# Reading a nanobody interface, one side chain at a time

Our target is a ketosteroid isomerase-like protein from Actinomycetota, possibly a single domain of it. The site we are looking at is mostly helical, with neighbouring loop and strand residues, and it mixes small alanines with polar and charged side chains.

Here is the target: MSATAPSLTDEQIFKATRDCIAAWNSLDVEATLATYTDDVVYNDPKTRGRIVGKDDLRRYLTKFFKVWDMQFTVVEEHRLAGQDAQLCMWDCRITHRAGGETITVSGMDICGVRGNQLCRDEAFMDTLPLEPLIAAQR

And here is our starting binder, a nanobody: QVQLVESGGGLVQPRGSLRLSCAASGFPTEISIMSWYRQAPGKEREMVSTILSDGSSANYSDSVKGRFTISRDNAKNTVYLHMNSLKPEDTAVYYCNAIDLYSNPWGQGTQVTVSS

Numbering runs sequentially along each chain, with no antibody scheme. All structures and binding effects here are computed estimates that only experiments could confirm.

At the outset, the binder's CDR1 meets target K15, D19 and A23, and its CDR2 meets target D19, A34, T35 and N116. CDR3 lies against target A22 and S26, while framework Y37 hydrogen-bonds to target D28. Every replacement is made in the binder, on the best design so far, and judged against that design.

## 1. S53K

We begin in CDR2, where S53 hydrogen-bonds to target D19, partly through its backbone. Once the S53K mutant is considered, binding is expected to decrease, so we keep serine.

The lysine only grazes target K15, and the bonds to D19 are gone. Binder E30 loses its salt bridge to K15 and binder T50 leaves target A34, although binder I33 gains target A31. A new positive charge beside K15 may be the trouble.

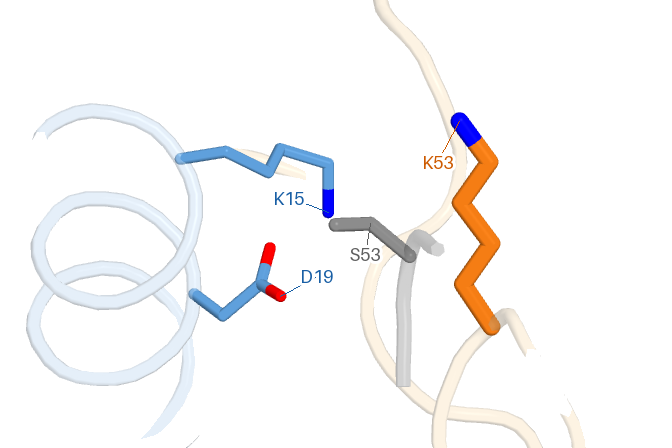
S53K near target K15 and D19, with the old side chain gray, the new one orange and target residues blue. Dashes in these pictures mark polar contacts in a single prediction; the discussion ignores those that don't recur across predictions.

## 2. L52P

Next door, binder L52 rests against target T35 and N116. L52P is predicted to impair binding severely, and leucine stays.

The mutant cannot be placed reliably on the target, so we have no new contacts to read. Proline shortens the hydrophobic reach and constrains the backbone, and either could matter.

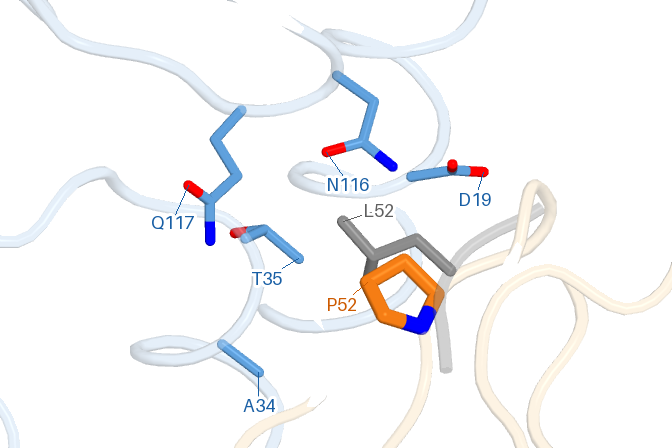
L52P with target D19, A34, T35, N116 and Q117.

## 3. N104S

In CDR3, N104 leans on target S26 and hydrogen-bonds to its backbone. The predicted effect of N104S is that binding gets stronger, and this mutant becomes the best design so far.

Serine still sits against S26, but without the hydrogen bond. A smaller side chain may fit more comfortably, though the contacts alone don't explain the gain.

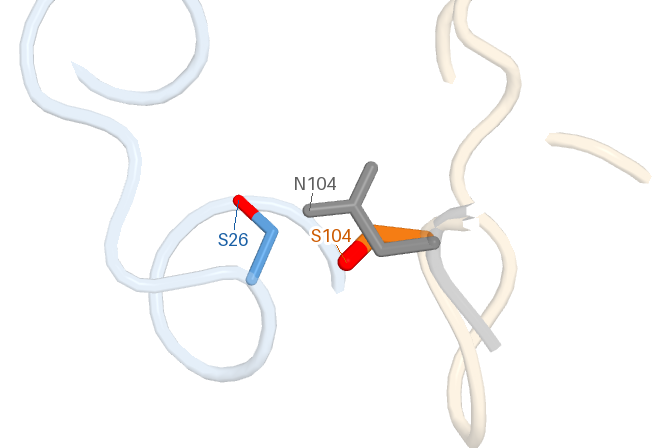
N104S beside target S26.

## 4. I33T

Binder I33, in CDR1, now lies against target A23 and A31. With I33T, binding is expected to fall sharply, so we retain isoleucine.

No dependable arrangement of the complex emerges. Threonine keeps the branched shape but is smaller and more polar, which plausibly makes it a poor partner for alanine methyl groups.

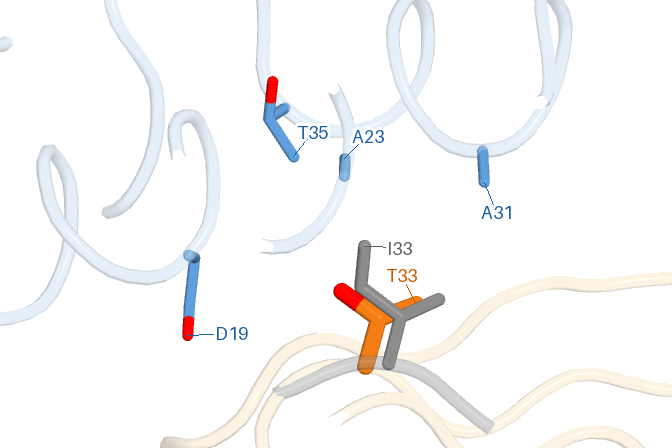
I33T among target D19, A23, A31 and T35.

## 5. S53N

Back to binder S53, which in the current design hydrogen-bonds to target K15 and D19. S53N is predicted to make no real difference to binding, and we leave it behind.

Asparagine rests against K15 without those bonds, and binder N59 loses touch with target A34. So serine's hydrogen bonds look dispensable, which suggests that lysine's charge or length was its real problem.

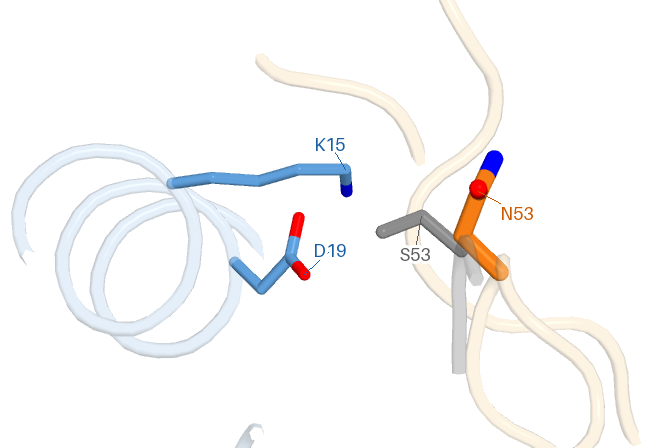
S53N next to target K15 and D19.

## 6. L52T

At this stage, binder L52 covers target A34 and T35. The computed effect of L52T is much weaker binding, so leucine remains.

Threonine instead contacts target N116 and hydrogen-bonds to it. Meanwhile, binder I33 loses target A23, and binder N59 loses target A34. Apparently a new polar bond cannot make up for the hydrophobic cover that leucine provides.

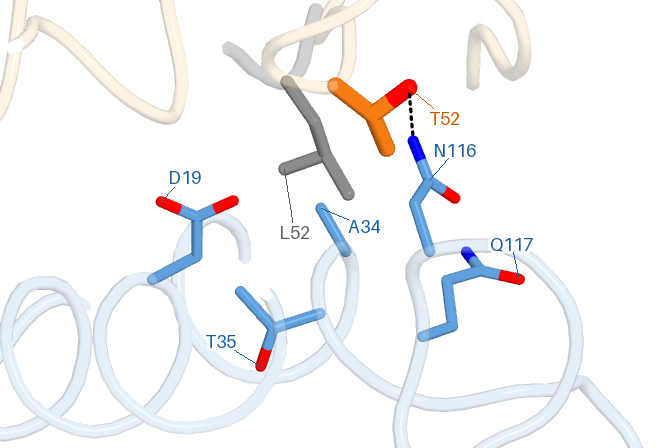
L52T with target D19, A34, T35, N116 and Q117.

## 7. L52Y

Now the same leucine, over target A34 and T35, becomes an aromatic residue. For L52Y, binding is expected to decrease steeply, and the best design so far is unchanged.

The prediction settles on no trustworthy binding geometry. Taking proline, threonine and tyrosine together, we can infer that this spot suits leucine's particular size and shape, and that extra bulk is no substitute.

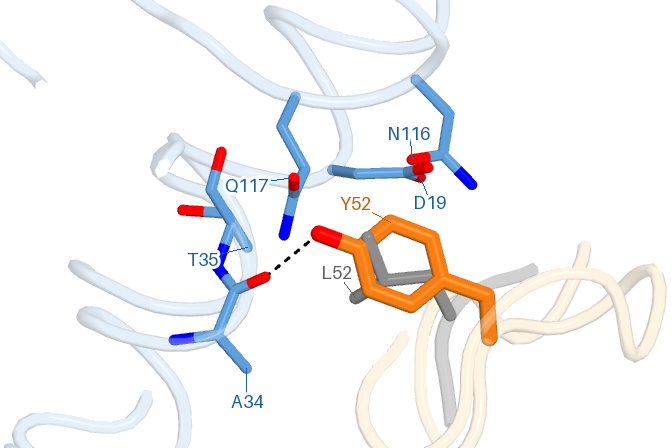
L52Y with target D19, A34, T35, N116 and Q117.

## 8. L101P

In CDR3, L101 touches target A22, and its backbone hydrogen-bonds to target N25. L101P leaves predicted binding about where it is, and we don't adopt it.

Proline, which has no backbone NH to donate, only brushes A22 and N25. Why those losses cost so little isn't clear from the contacts.

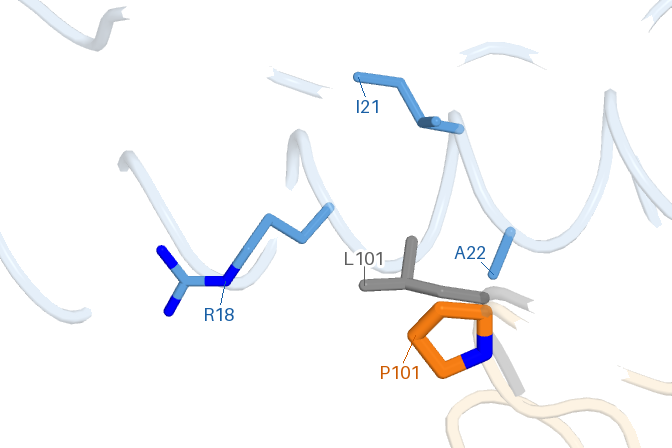
L101P near target R18, I21 and A22.

## 9. E30D

Binder E30, in CDR1, forms a salt bridge with target K15. The expected effect of E30D is that binding gets neither stronger nor weaker, so glutamate stays.

Aspartate keeps the charge but is shorter, and it hardly reaches K15. The bridge may be worth little, as is common where water competes for the charges.

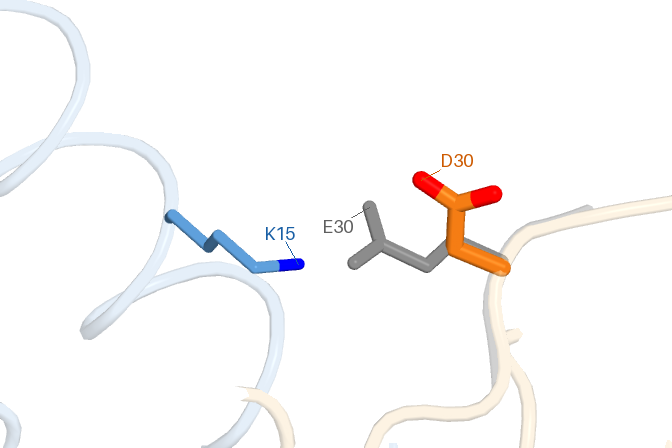
E30D opposite target K15.

## 10. I33Y

We return to binder I33 and its neighbours, target A23 and A31. Once tyrosine takes its place, binding is expected to drop a long way, and we keep isoleucine.

The mutant's position on the target is too uncertain to interpret. The ring may simply be too large. With threonine also disfavoured, this looks like a snug space for a medium-sized aliphatic side chain.

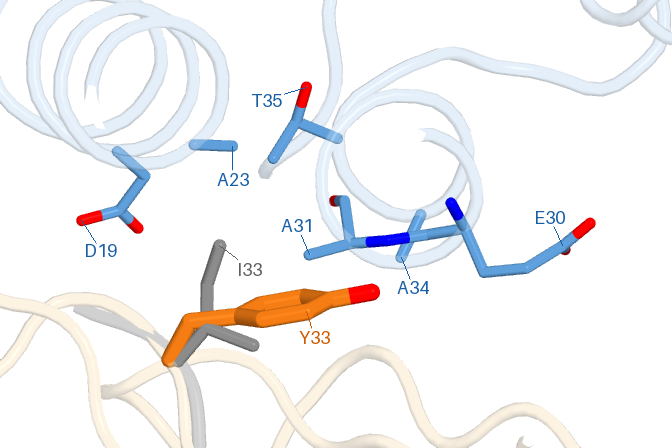
I33Y laid onto the earlier design's pose, with target D19, A23, E30, A31, A34 and T35.

## 11. D54S and S57N

Here two CDR2 residues change together. D54 and S57 both hydrogen-bond to target N116, and D54 also nestles against it. The pair of replacements is predicted to improve binding, and we carry both forward.

S54 preserves aspartate's contacts, while N57 keeps the bond to N116 and also reaches target Q117. Binder N59 loses target A34. The added reach or the removed charge could be helping, but we cannot credit either replacement alone.

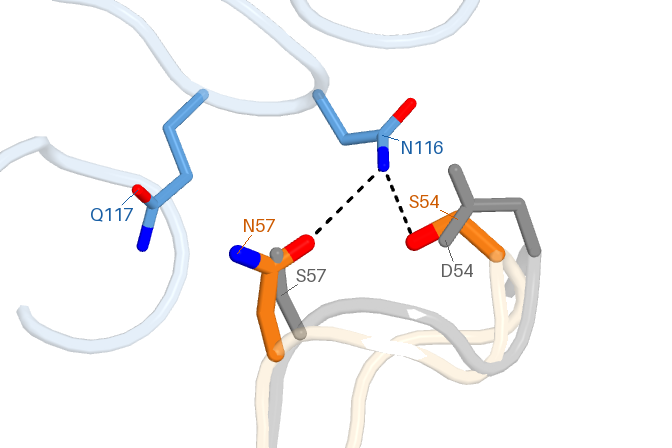
D54S and S57N beside target N116 and Q117.

## 12. T50I

Binder T50, in CDR2, makes only glancing contact with target A34. The predicted effect of T50I is stronger binding, making this mutant the best design so far.

Isoleucine lies against the target's E30, A31 and A34. Binder N59 regains A34, while binder I33 gives up a contact with target T35. A larger nonpolar side chain plausibly fills space along this helix that threonine leaves open.

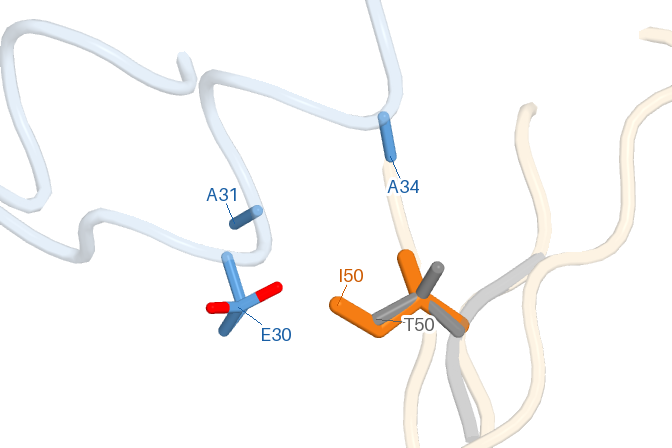
T50I facing target E30, A31 and A34.

## 13. S54R

Binder S54 sits against target N116 and hydrogen-bonds to it. With S54R, binding is expected to stay level, so we continue with serine.

Arginine merely skims target K15 and N116. Position 54 seems permissive, perhaps because a long side chain can turn toward solvent, and binder N57 offers N116 another partner.

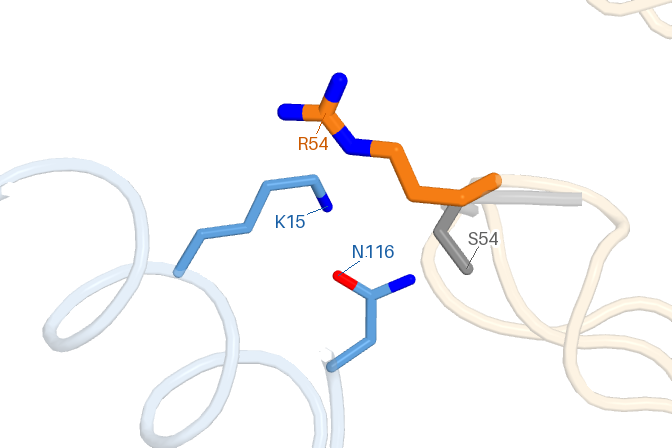
S54R near target K15 and N116.

## 14. E30L

This replacement removes the charge from binder E30, the salt-bridge partner of target K15. E30L has no real effect on modelled binding, and it isn't kept.

Leucine lies against K15, presumably along its hydrocarbon stem, and binder I50 loses target A31. As with aspartate, the salt bridge appears to be optional.

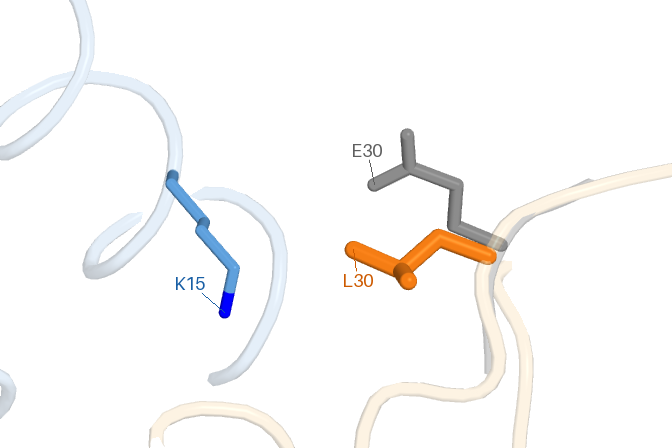
E30L opposite target K15.

## 15. I50T and S53I

Binder I50 contacts the target's E30, A31 and A34, while binder S53 hydrogen-bonds to target K15. The computed effect of I50T with S53I is little change in binding, and we take neither forward.

T50 scarcely meets A34, and I53 has no consistent partner. Binder L52 trades target A34 for D19, and binder S54 and N57 stop resting against target N116 and Q117, respectively.

Given the earlier predicted gain from T50I, you might expect a penalty. I53 could be compensating, but the contacts don't show how, so the case for I50 carries some doubt.

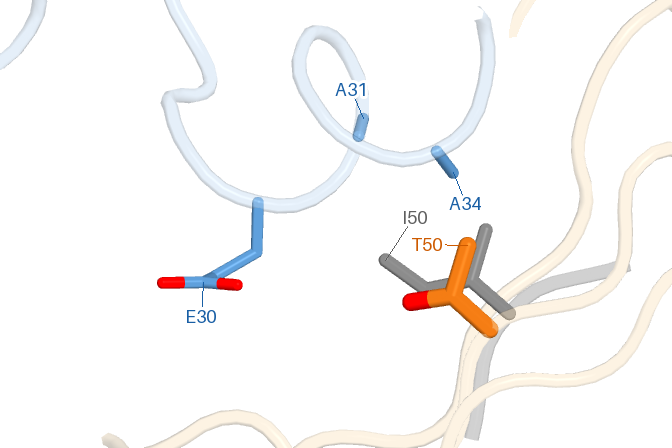
I50T with target E30, A31 and A34.

## 16. S32Q and S53G

In CDR1, S32 touches target D19 and hydrogen-bonds to it, while binder S53 bonds to target K15. With S32Q and S53G together, binding is expected to hold steady, so both serines stay.

Glutamine maintains the D19 contacts and extends to target A22. Glycine has only faint contact with K15, and binder I33 loses target A31. The replacements may each be neutral, or they may offset one another.

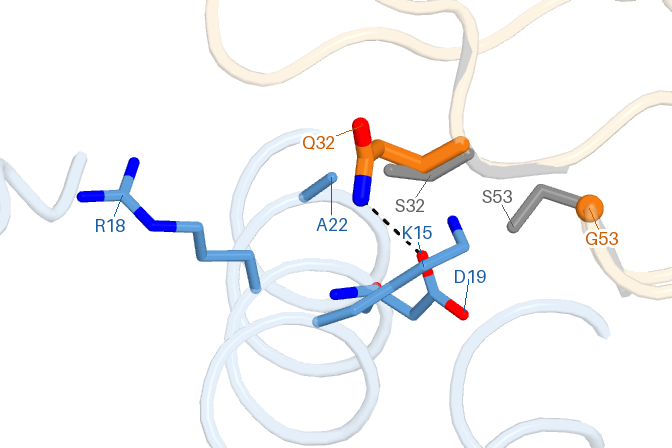
S32Q and S53G among target K15, R18, D19 and A22.

## What this target wants

The best design overall is mutant 12, carrying T50I, D54S, S57N and N104S. It is predicted to bind far better than the start, with a confidently modelled interface.

Here is its sequence: QVQLVESGGGLVQPRGSLRLSCAASGFPTEISIMSWYRQAPGKEREMVSIILSSGSNANYSDSVKGRFTISRDNAKNTVYLHMNSLKPEDTAVYYCNAIDLYSSPWGQGTQVTVSS

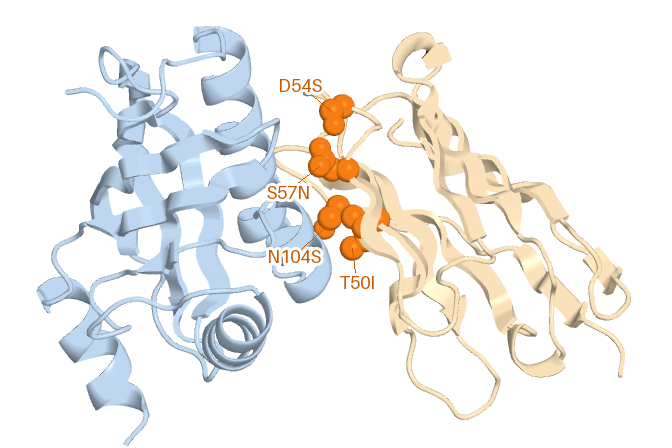
The final complex, with the target pale blue, the binder pale orange and side chains that differ from the start as orange spheres.

Above all, the predictions favour medium-sized aliphatic side chains on the target's alanine-rich helical surface. That means binder I33 against target A23 and A31, and binder L52 against target A34 and T35. With less certainty, they also favour isoleucine at 50, over the target's E30, A31 and A34.

Around that core, they favour neutral polar residues: binder S54 and N57, as a pair, by target N116 and Q117, and a small serine at 104 against target S26. Binder Y37, M47, N59 and I99 also contact the target, but we have not tested them. Binder positions 30, 54 and 101 look tolerant, as does 53 for the uncharged residues tried.

The predictions argue against threonine or tyrosine at binder positions 33 and 52, proline at 52, and lysine at 53. On this modelled surface, a close hydrophobic fit appears to count for more than any individual hydrogen bond or salt bridge we altered.